# Fitting a minibinder to a silk moth phospholipase A2

How does a small protein hold on to a surface where phenylalanine, isoleucine and methionine mingle with polar groups and exposed backbone? Covering oily side chains releases water, but covering a polar group costs energy unless it finds a new partner. This site on phospholipase A2 from Bombyx poses that problem.

Target sequence: MFRHLFCLIVLIAVQTNKAAEIRIDPDIFGFQSAIYETNFVFPGTMWCGAGHVAESYEDLGSEWETDMCCREHDHCTDLIPAGETKHGLTNDCFYARLSCECDEKFRLCLKNANTDISHTVGMTYFDTIGTKCYRKDYPVVGCQMYGGMFMPICLEYEFDKKSKQIYQWFDVKGYSE

The starting binder has 63 residues, forming two helices, a connecting loop and a C-terminal tail.

Starting binder: MIDDETLTEEEFKEMLREAPVFYKLKTSDDEESQRLFEASKPEYEIYRILFLRYIEENGIRLF

Predicted complex (target, then binder):
Amino acid sequence: MFRHLFCLIVLIAVQTNKAAEIRIDPDIFGFQSAIYETNFVFPGTMWCGAGHVAESYEDLGSEWETDMCCREHDHCTDLIPAGETKHGLTNDCFYARLSCECDEKFRLCLKNANTDISHTVGMTYFDTIGTKCYRKDYPVVGCQMYGGMFMPICLEYEFDKKSKQIYQWFDVKGYSE
Amino acid sequence: MIDDETLTEEEFKEMLREAPVFYKLKTSDDEESQRLFEASKPEYEIYRILFLRYIEENGIRLF
């Protein structure tokens, strides 16, 4: 049923001058190593997944540019695990949610790595899943500008700068923002 | 969209392969890339919904 998305993009790319610009290396999608029981690791990486398969901090997969970004993101200690409450915030998702600083560093790191796998990871985390982050800031009273590919997200917040700062949930930028 | 649908494992893998292509179309400045992106976006959103269902139902942890 949903294979026509793949067929549509590939067919159009072959019929246009885009074939070389949008081709991906098919070797990065060796999926036998990508799913172990319930823990997924993105192809060619040791750190891009829930947990990691690396044996030491210095251990990196063949996709080392992306893997370095995931390694740093995995070392974020400022997080709220699935189902837990911290700072008066309850994470009701089935995955952990991180500080806005950790997520923004990750987004920029993946964009700078600029590989097919870094864009796969980035699109999956920031647009397909579309998480929220938290930080301490002035209370939000509105939104000046909206963006978002699939769901509206706030790109520019309005703050009550007369009140003390509090922990709140914020939208995370889409990967291409 | 069909409420009781879920992805197969092959469709899950296909979603991962399509992501960088979709990104490259979105970030290219030319009119043809933007047209292809807009044409593909509704189907990608259906895939997104089923992808989230697949990972939740199968207990797959991505991050």

Every structure and binding effect described here is computed, with none measured. Each trial edits the running best and is compared with it. Residues belong to the binder unless marked as the target's.

## The two helices

What does F12S, in helix 1, do?

Result: The variant is far less likely to bind, by the model. F12 rests against target I35 and F40, and with serine the binder has no reliable placement. The small, polar side chain probably leaves that oily patch uncovered.

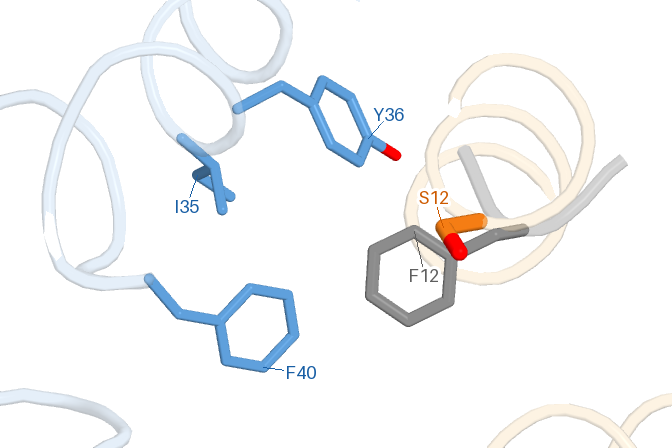
F12S near target I35, Y36 and F40, with the old side chain gray, the new one orange and target residues blue, as in all close-ups. These views use one predicted model apiece and draw its polar contacts as dashes; some don't hold up in repeat predictions, and the text doesn't count them.

How does K13Y fare next door?

Result: It is predicted to be beneficial and joins the running best. Lysine leans on target F31, while tyrosine only grazes target F31 and F40. An uncharged ring may suit these aromatic neighbours, though such light contact explains little.

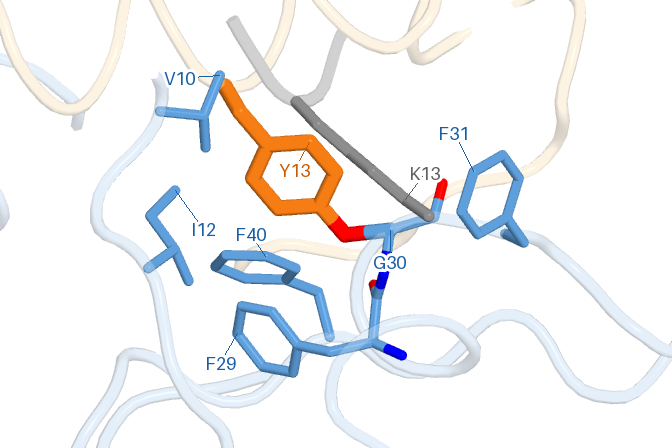
K13Y near target F29, F31 and F40.

What about Y54N, late in helix 2?

Result: The edit is predicted to be strongly deleterious. Y54 has no lasting target contact, and asparagine merely brushes target I35. Elsewhere, L16 loses target F40, so the tyrosine may support the binder's own shape.

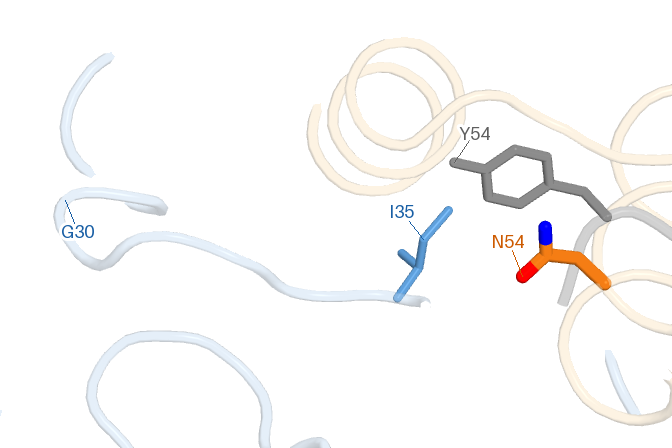
Y54N near target G30 and I35.

What happens with I46E+I49P, midway along helix 2?

Result: By the model, the pair makes the binder more likely to bind, and both edits stay. Neither position holds a steady target contact before or after. P20 gains target H119 and R48 gains target M151, while F22 and K41 lose target M149. Proline often bends helices, so a shift in shape is plausible, but neither edit can take the credit alone.

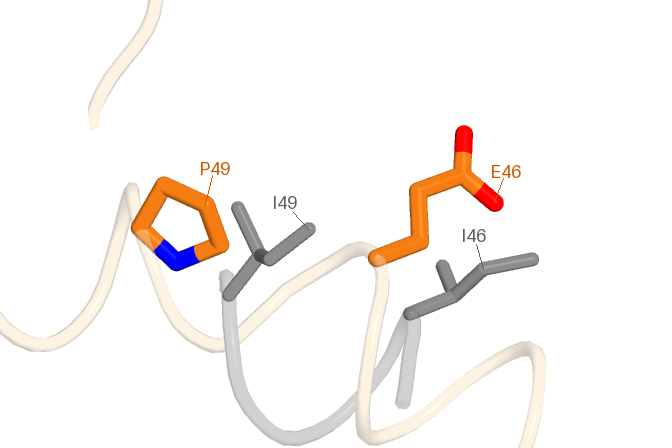
I46E+I49P, with no target residue close enough to draw.

And Y13D+L16R, back in helix 1?

Result: This combination is predicted to be highly deleterious. In the running best, Y13 meets target F31 and Q32, and L16 meets target F31, F40 and T124. The variant cannot be placed with confidence. Putting charges into this largely oily region is a likely cause, though either edit could be responsible.

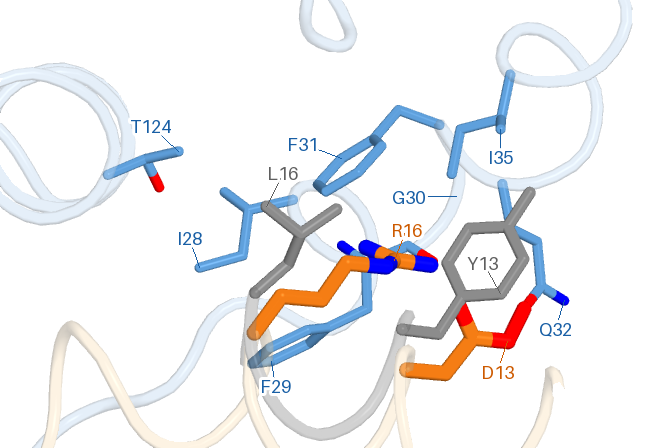
Y13D+L16R near target F29, F31, Q32 and T124.

## The middle of the interface and the binder's far end

How does the model respond to A19L, in helix 1?

Result: The edit is predicted to be neutral and is not kept. Alanine touches target M123, and leucine adds target T124 and F150, while P20 trades target H119 for target D116. The extra bulk seems to fit without a net gain.

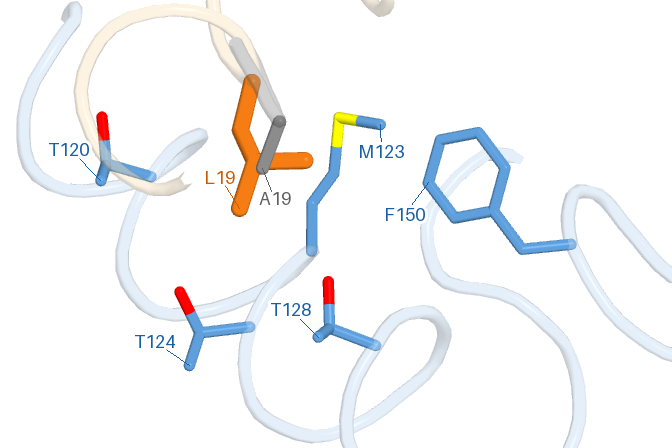
A19L near target M123, T124 and F150.

What comes of E56M, at the end of helix 2?

Result: The binder becomes much less likely to bind, by the model. Both side chains lie against target F94, so the direct contact does not explain it. P20, K24 and R48 each lose a target contact, hinting at a wider shift.

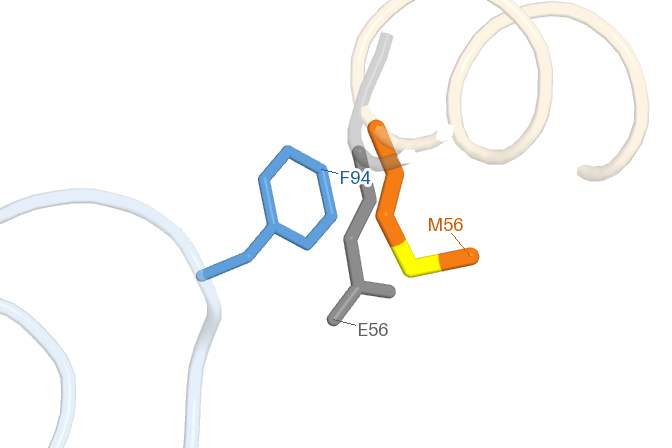
E56M beside target F94.

What does F63I do at the tip of the tail?

Result: It is predicted to be deleterious. Phenylalanine nestles among target F42, V121, T124, Y125 and I129. Isoleucine keeps target Y125 but otherwise moves to target C48, H73 and F106. A broad, flat ring apparently fits this hydrophobic pocket better than a branched chain.

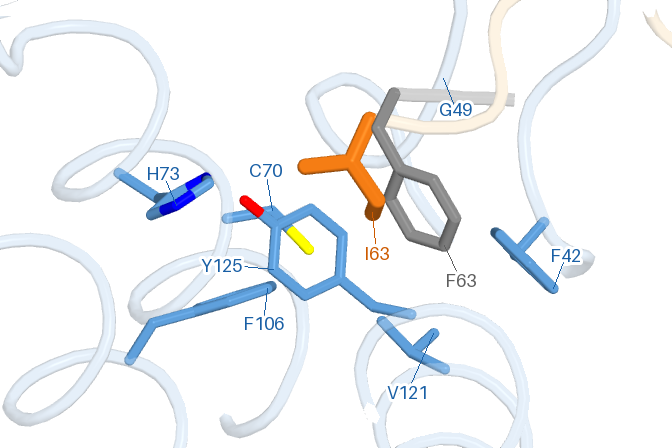
F63I among target F42, H73, F106, V121 and Y125.

How about F51Q, in helix 2?

Result: By the model, this variant is far less likely to bind. F51 covers target T124 and T128. Glutamine hydrogen-bonds to target T128 but gives up target T124, and L16 loses target F40 and T124. The new bond seems a poor exchange for the ring's nonpolar surface.

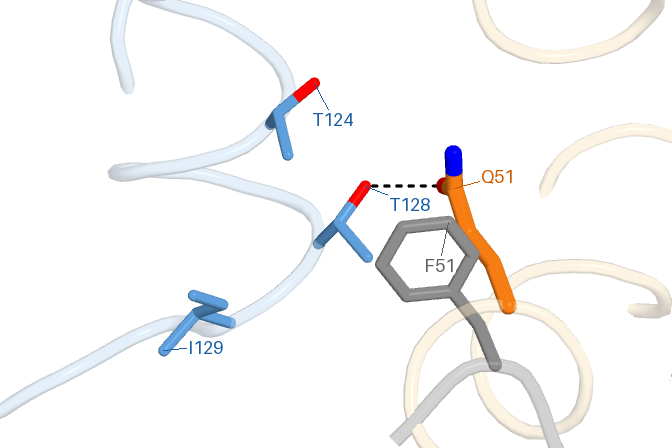
F51Q near target T124, T128 and I129.

## The target's N-terminal stretch and its loops

What follows from E43L, in helix 2?

Result: A deleterious effect is predicted. Glutamate skims target R3 and L5, whereas leucine settles against target F6. Losing a negative charge near the arginine may outweigh the new oily contact, and R48 also loses target M151.

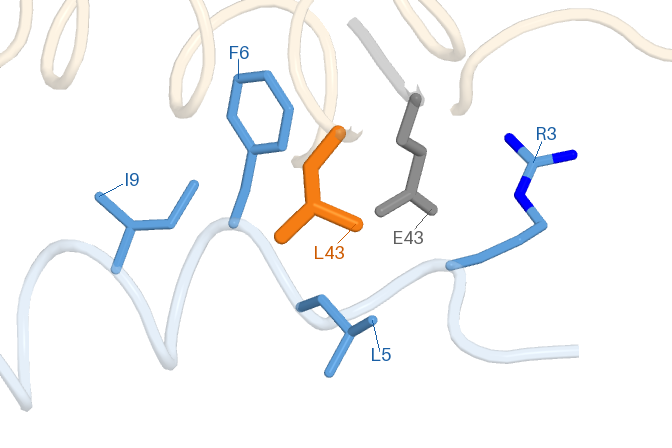
E43L near target R3, L5 and F6.

What about Y13F+R48H, one edit in each helix?

Result: Together they are predicted to be strongly deleterious. F13 keeps target F31 and Q32 and adds target I35 and Y36. R48 hydrogen-bonds to the backbone of target T128 and I129, but histidine keeps only the bond to target T128 and loses contact with target M151. Its shorter reach is a reasonable suspect, although the edits are not tested separately.

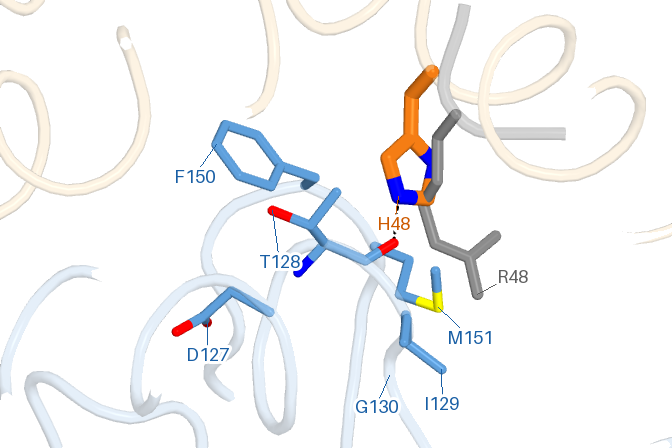
R48H near target T128, I129, F150 and M151.

How does G59H+I60Y fare in the tail?

Result: The model makes this binder far less likely to bind. G59 lightly touches target T38, a contact histidine loses, and position 60 swaps a faint contact with target F40 for one with target F94. Glycine permits unusual backbone turns, so the tail may be rerouted, though the bulkier tyrosine could also contribute.

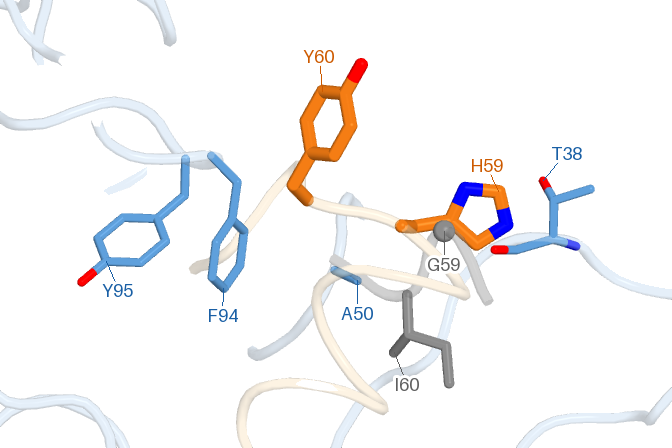
G59H+I60Y near target T38, A50 and F94, with the old binder laid onto the new pose.

What is the effect of E14R+F37W, on helices 1 and 2?

Result: The pair is predicted to be very deleterious. Position 14 stays against target F6, and tryptophan keeps target M149 while adding target F150. However, F22 loses target F150, and P20 loses target I24 and H119. Either the charge reversal or the larger ring could be disturbing the fit.

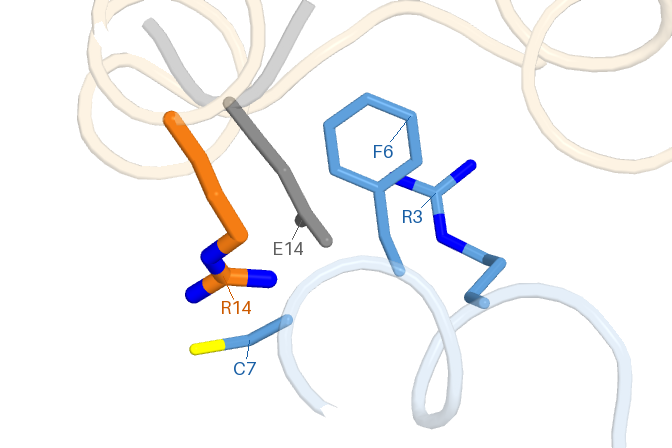
E14R near target R3, F6 and C7.

And R17K, which keeps a positive charge in helix 1?

Result: It leaves the binder less likely to bind, by the model. Arginine lies against target F29. Lysine retains that contact and adds a hydrogen bond to the backbone of target P26, while L16 loses target F40. Arginine's flat end may suit the aromatic ring better.

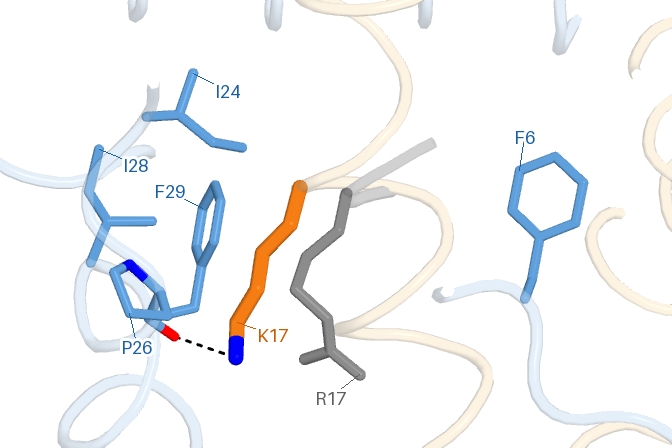
R17K near target P26, I28 and F29.

## Around the connecting loop and the tail

What does D30M do in the connecting loop?

Result: The prediction is strongly deleterious. D30 forms a salt bridge with target K18, and the methionine variant finds no dependable pose. The lost charge pairing may matter, as may aspartate's ability to shape a loop.

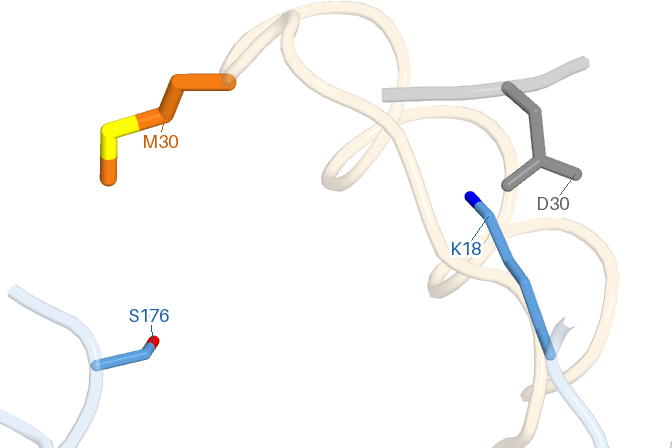
D30M near target K18 and S176, with the variant laid onto the earlier design's pose.

How about Y23F+D30T, in helix 1 and the same loop?

Result: This variant is much less likely to bind, by the model. Y23 touches target H119, M123, Y175 and S176, but without its hydroxyl the ring keeps only target M123. Threonine loses the salt bridge to target K18. Both edits remove contacts, so the cost cannot be assigned to one.

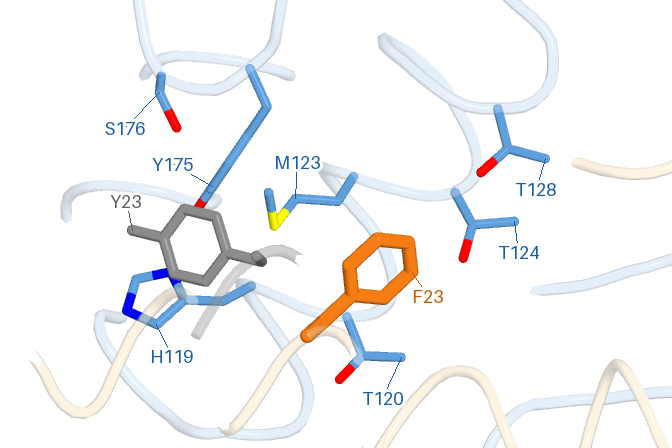
Y23F near target H119, M123, Y175 and S176.

What happens with A19Y, in helix 1?

Result: It is predicted to be highly deleterious. Tyrosine extends alanine's contact with target M123 to target T120 and T124, and hydrogen-bonds to target T128. Meanwhile, Y44 loses its own bond to that threonine, and L16 loses target F40. Since leucine is tolerated here, the longer, polar-tipped ring probably displaces its neighbours.

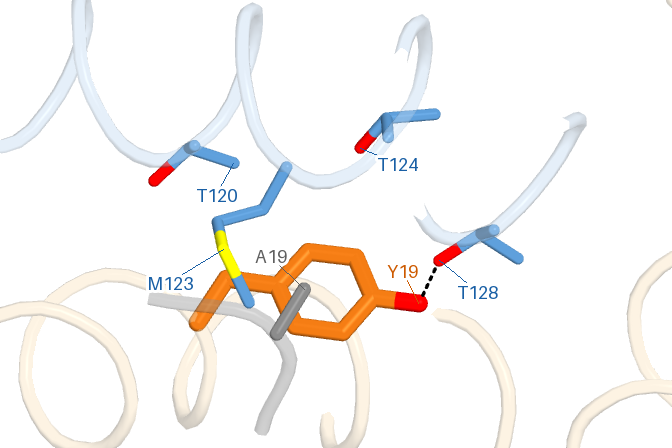
A19Y near target T120, M123, T124 and T128.

What comes of L36K+R61E, in helix 2 and the tail?

Result: The pair is predicted to be beneficial and is carried forward. Lysine drops leucine's faint contact with target I12. Position 61 keeps its backbone hydrogen bond to target A50, which does not require a particular side chain, and Y47 gains target F6. Replacing a largely unused oily side chain may help, but the contacts do not separate the edits' effects.

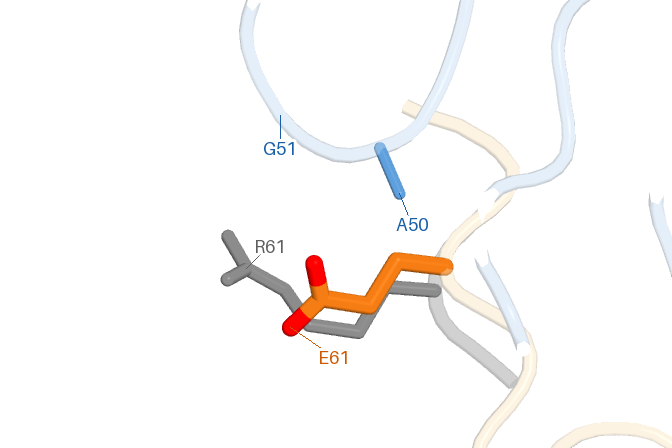
R61E beside target A50 and G51.

How does Y23R fare in helix 1?

Result: By the model, the binder is far less likely to bind. Tyrosine spans target H119, M123, Y175 and S176, whereas arginine leaves the complex without a trustworthy arrangement. A flexible, charged chain seems unable to stand in for the ring.

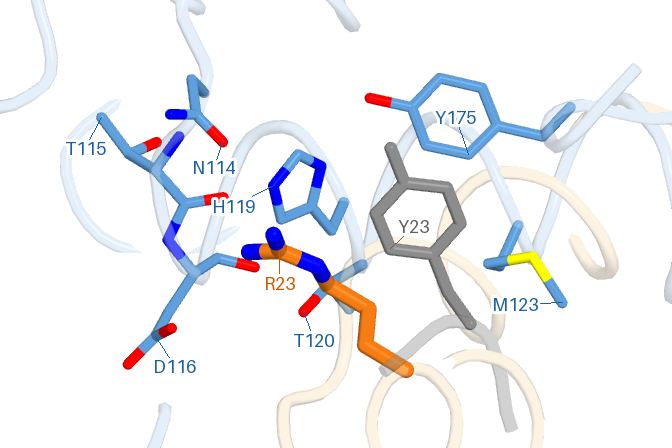
Y23R near target H119, M123 and Y175, with the variant laid onto the earlier design's pose.

## What this target wants

The best design carries K13Y+L36K+I46E+I49P+R61E. Its interface is predicted with confidence, and by the model it is far more likely to bind than the starting binder.

Final binder: MIDDETLTEEEFYEMLREAPVFYKLKTSDDEESQRKFEASKPEYEEYRPLFLRYIEENGIELF

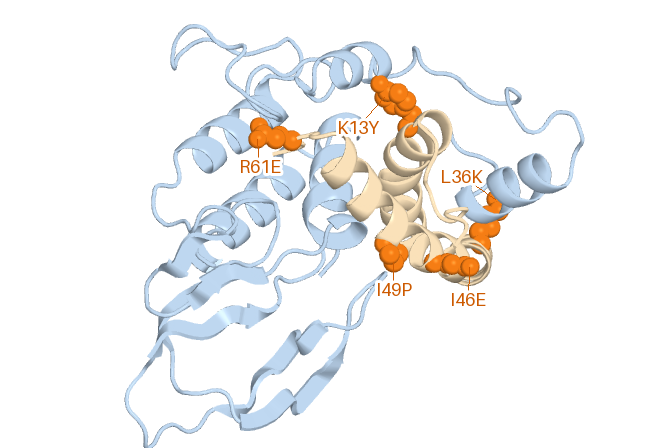
The final complex, with the target pale blue, the binder pale orange and side chains that differ from the start as orange spheres.

The predictions favor aromatic side chains at the main anchors: F12 against target I35, Y23 against target H119, M123 and Y175, F51 across target T124 and T128, and F63 in the pocket lined by target F42, V121 and Y125. They prefer tyrosine to lysine at position 13, and alanine or leucine to tyrosine at position 19. Paired edits suggest, less firmly, keeping L16 oily, G59 small and R48 long enough to reach the backbone of target I129.

The predictions also favor retaining R17, D30, E43, Y54 and E56, even though D30, E43 and Y54 have no steady target contact in the final model. Avoid polar or charged replacements at the anchors, and do not assume that a new hydrogen bond or oily contact is a gain. Here, such additions often come with losses elsewhere and a design that is less likely to bind, by the model.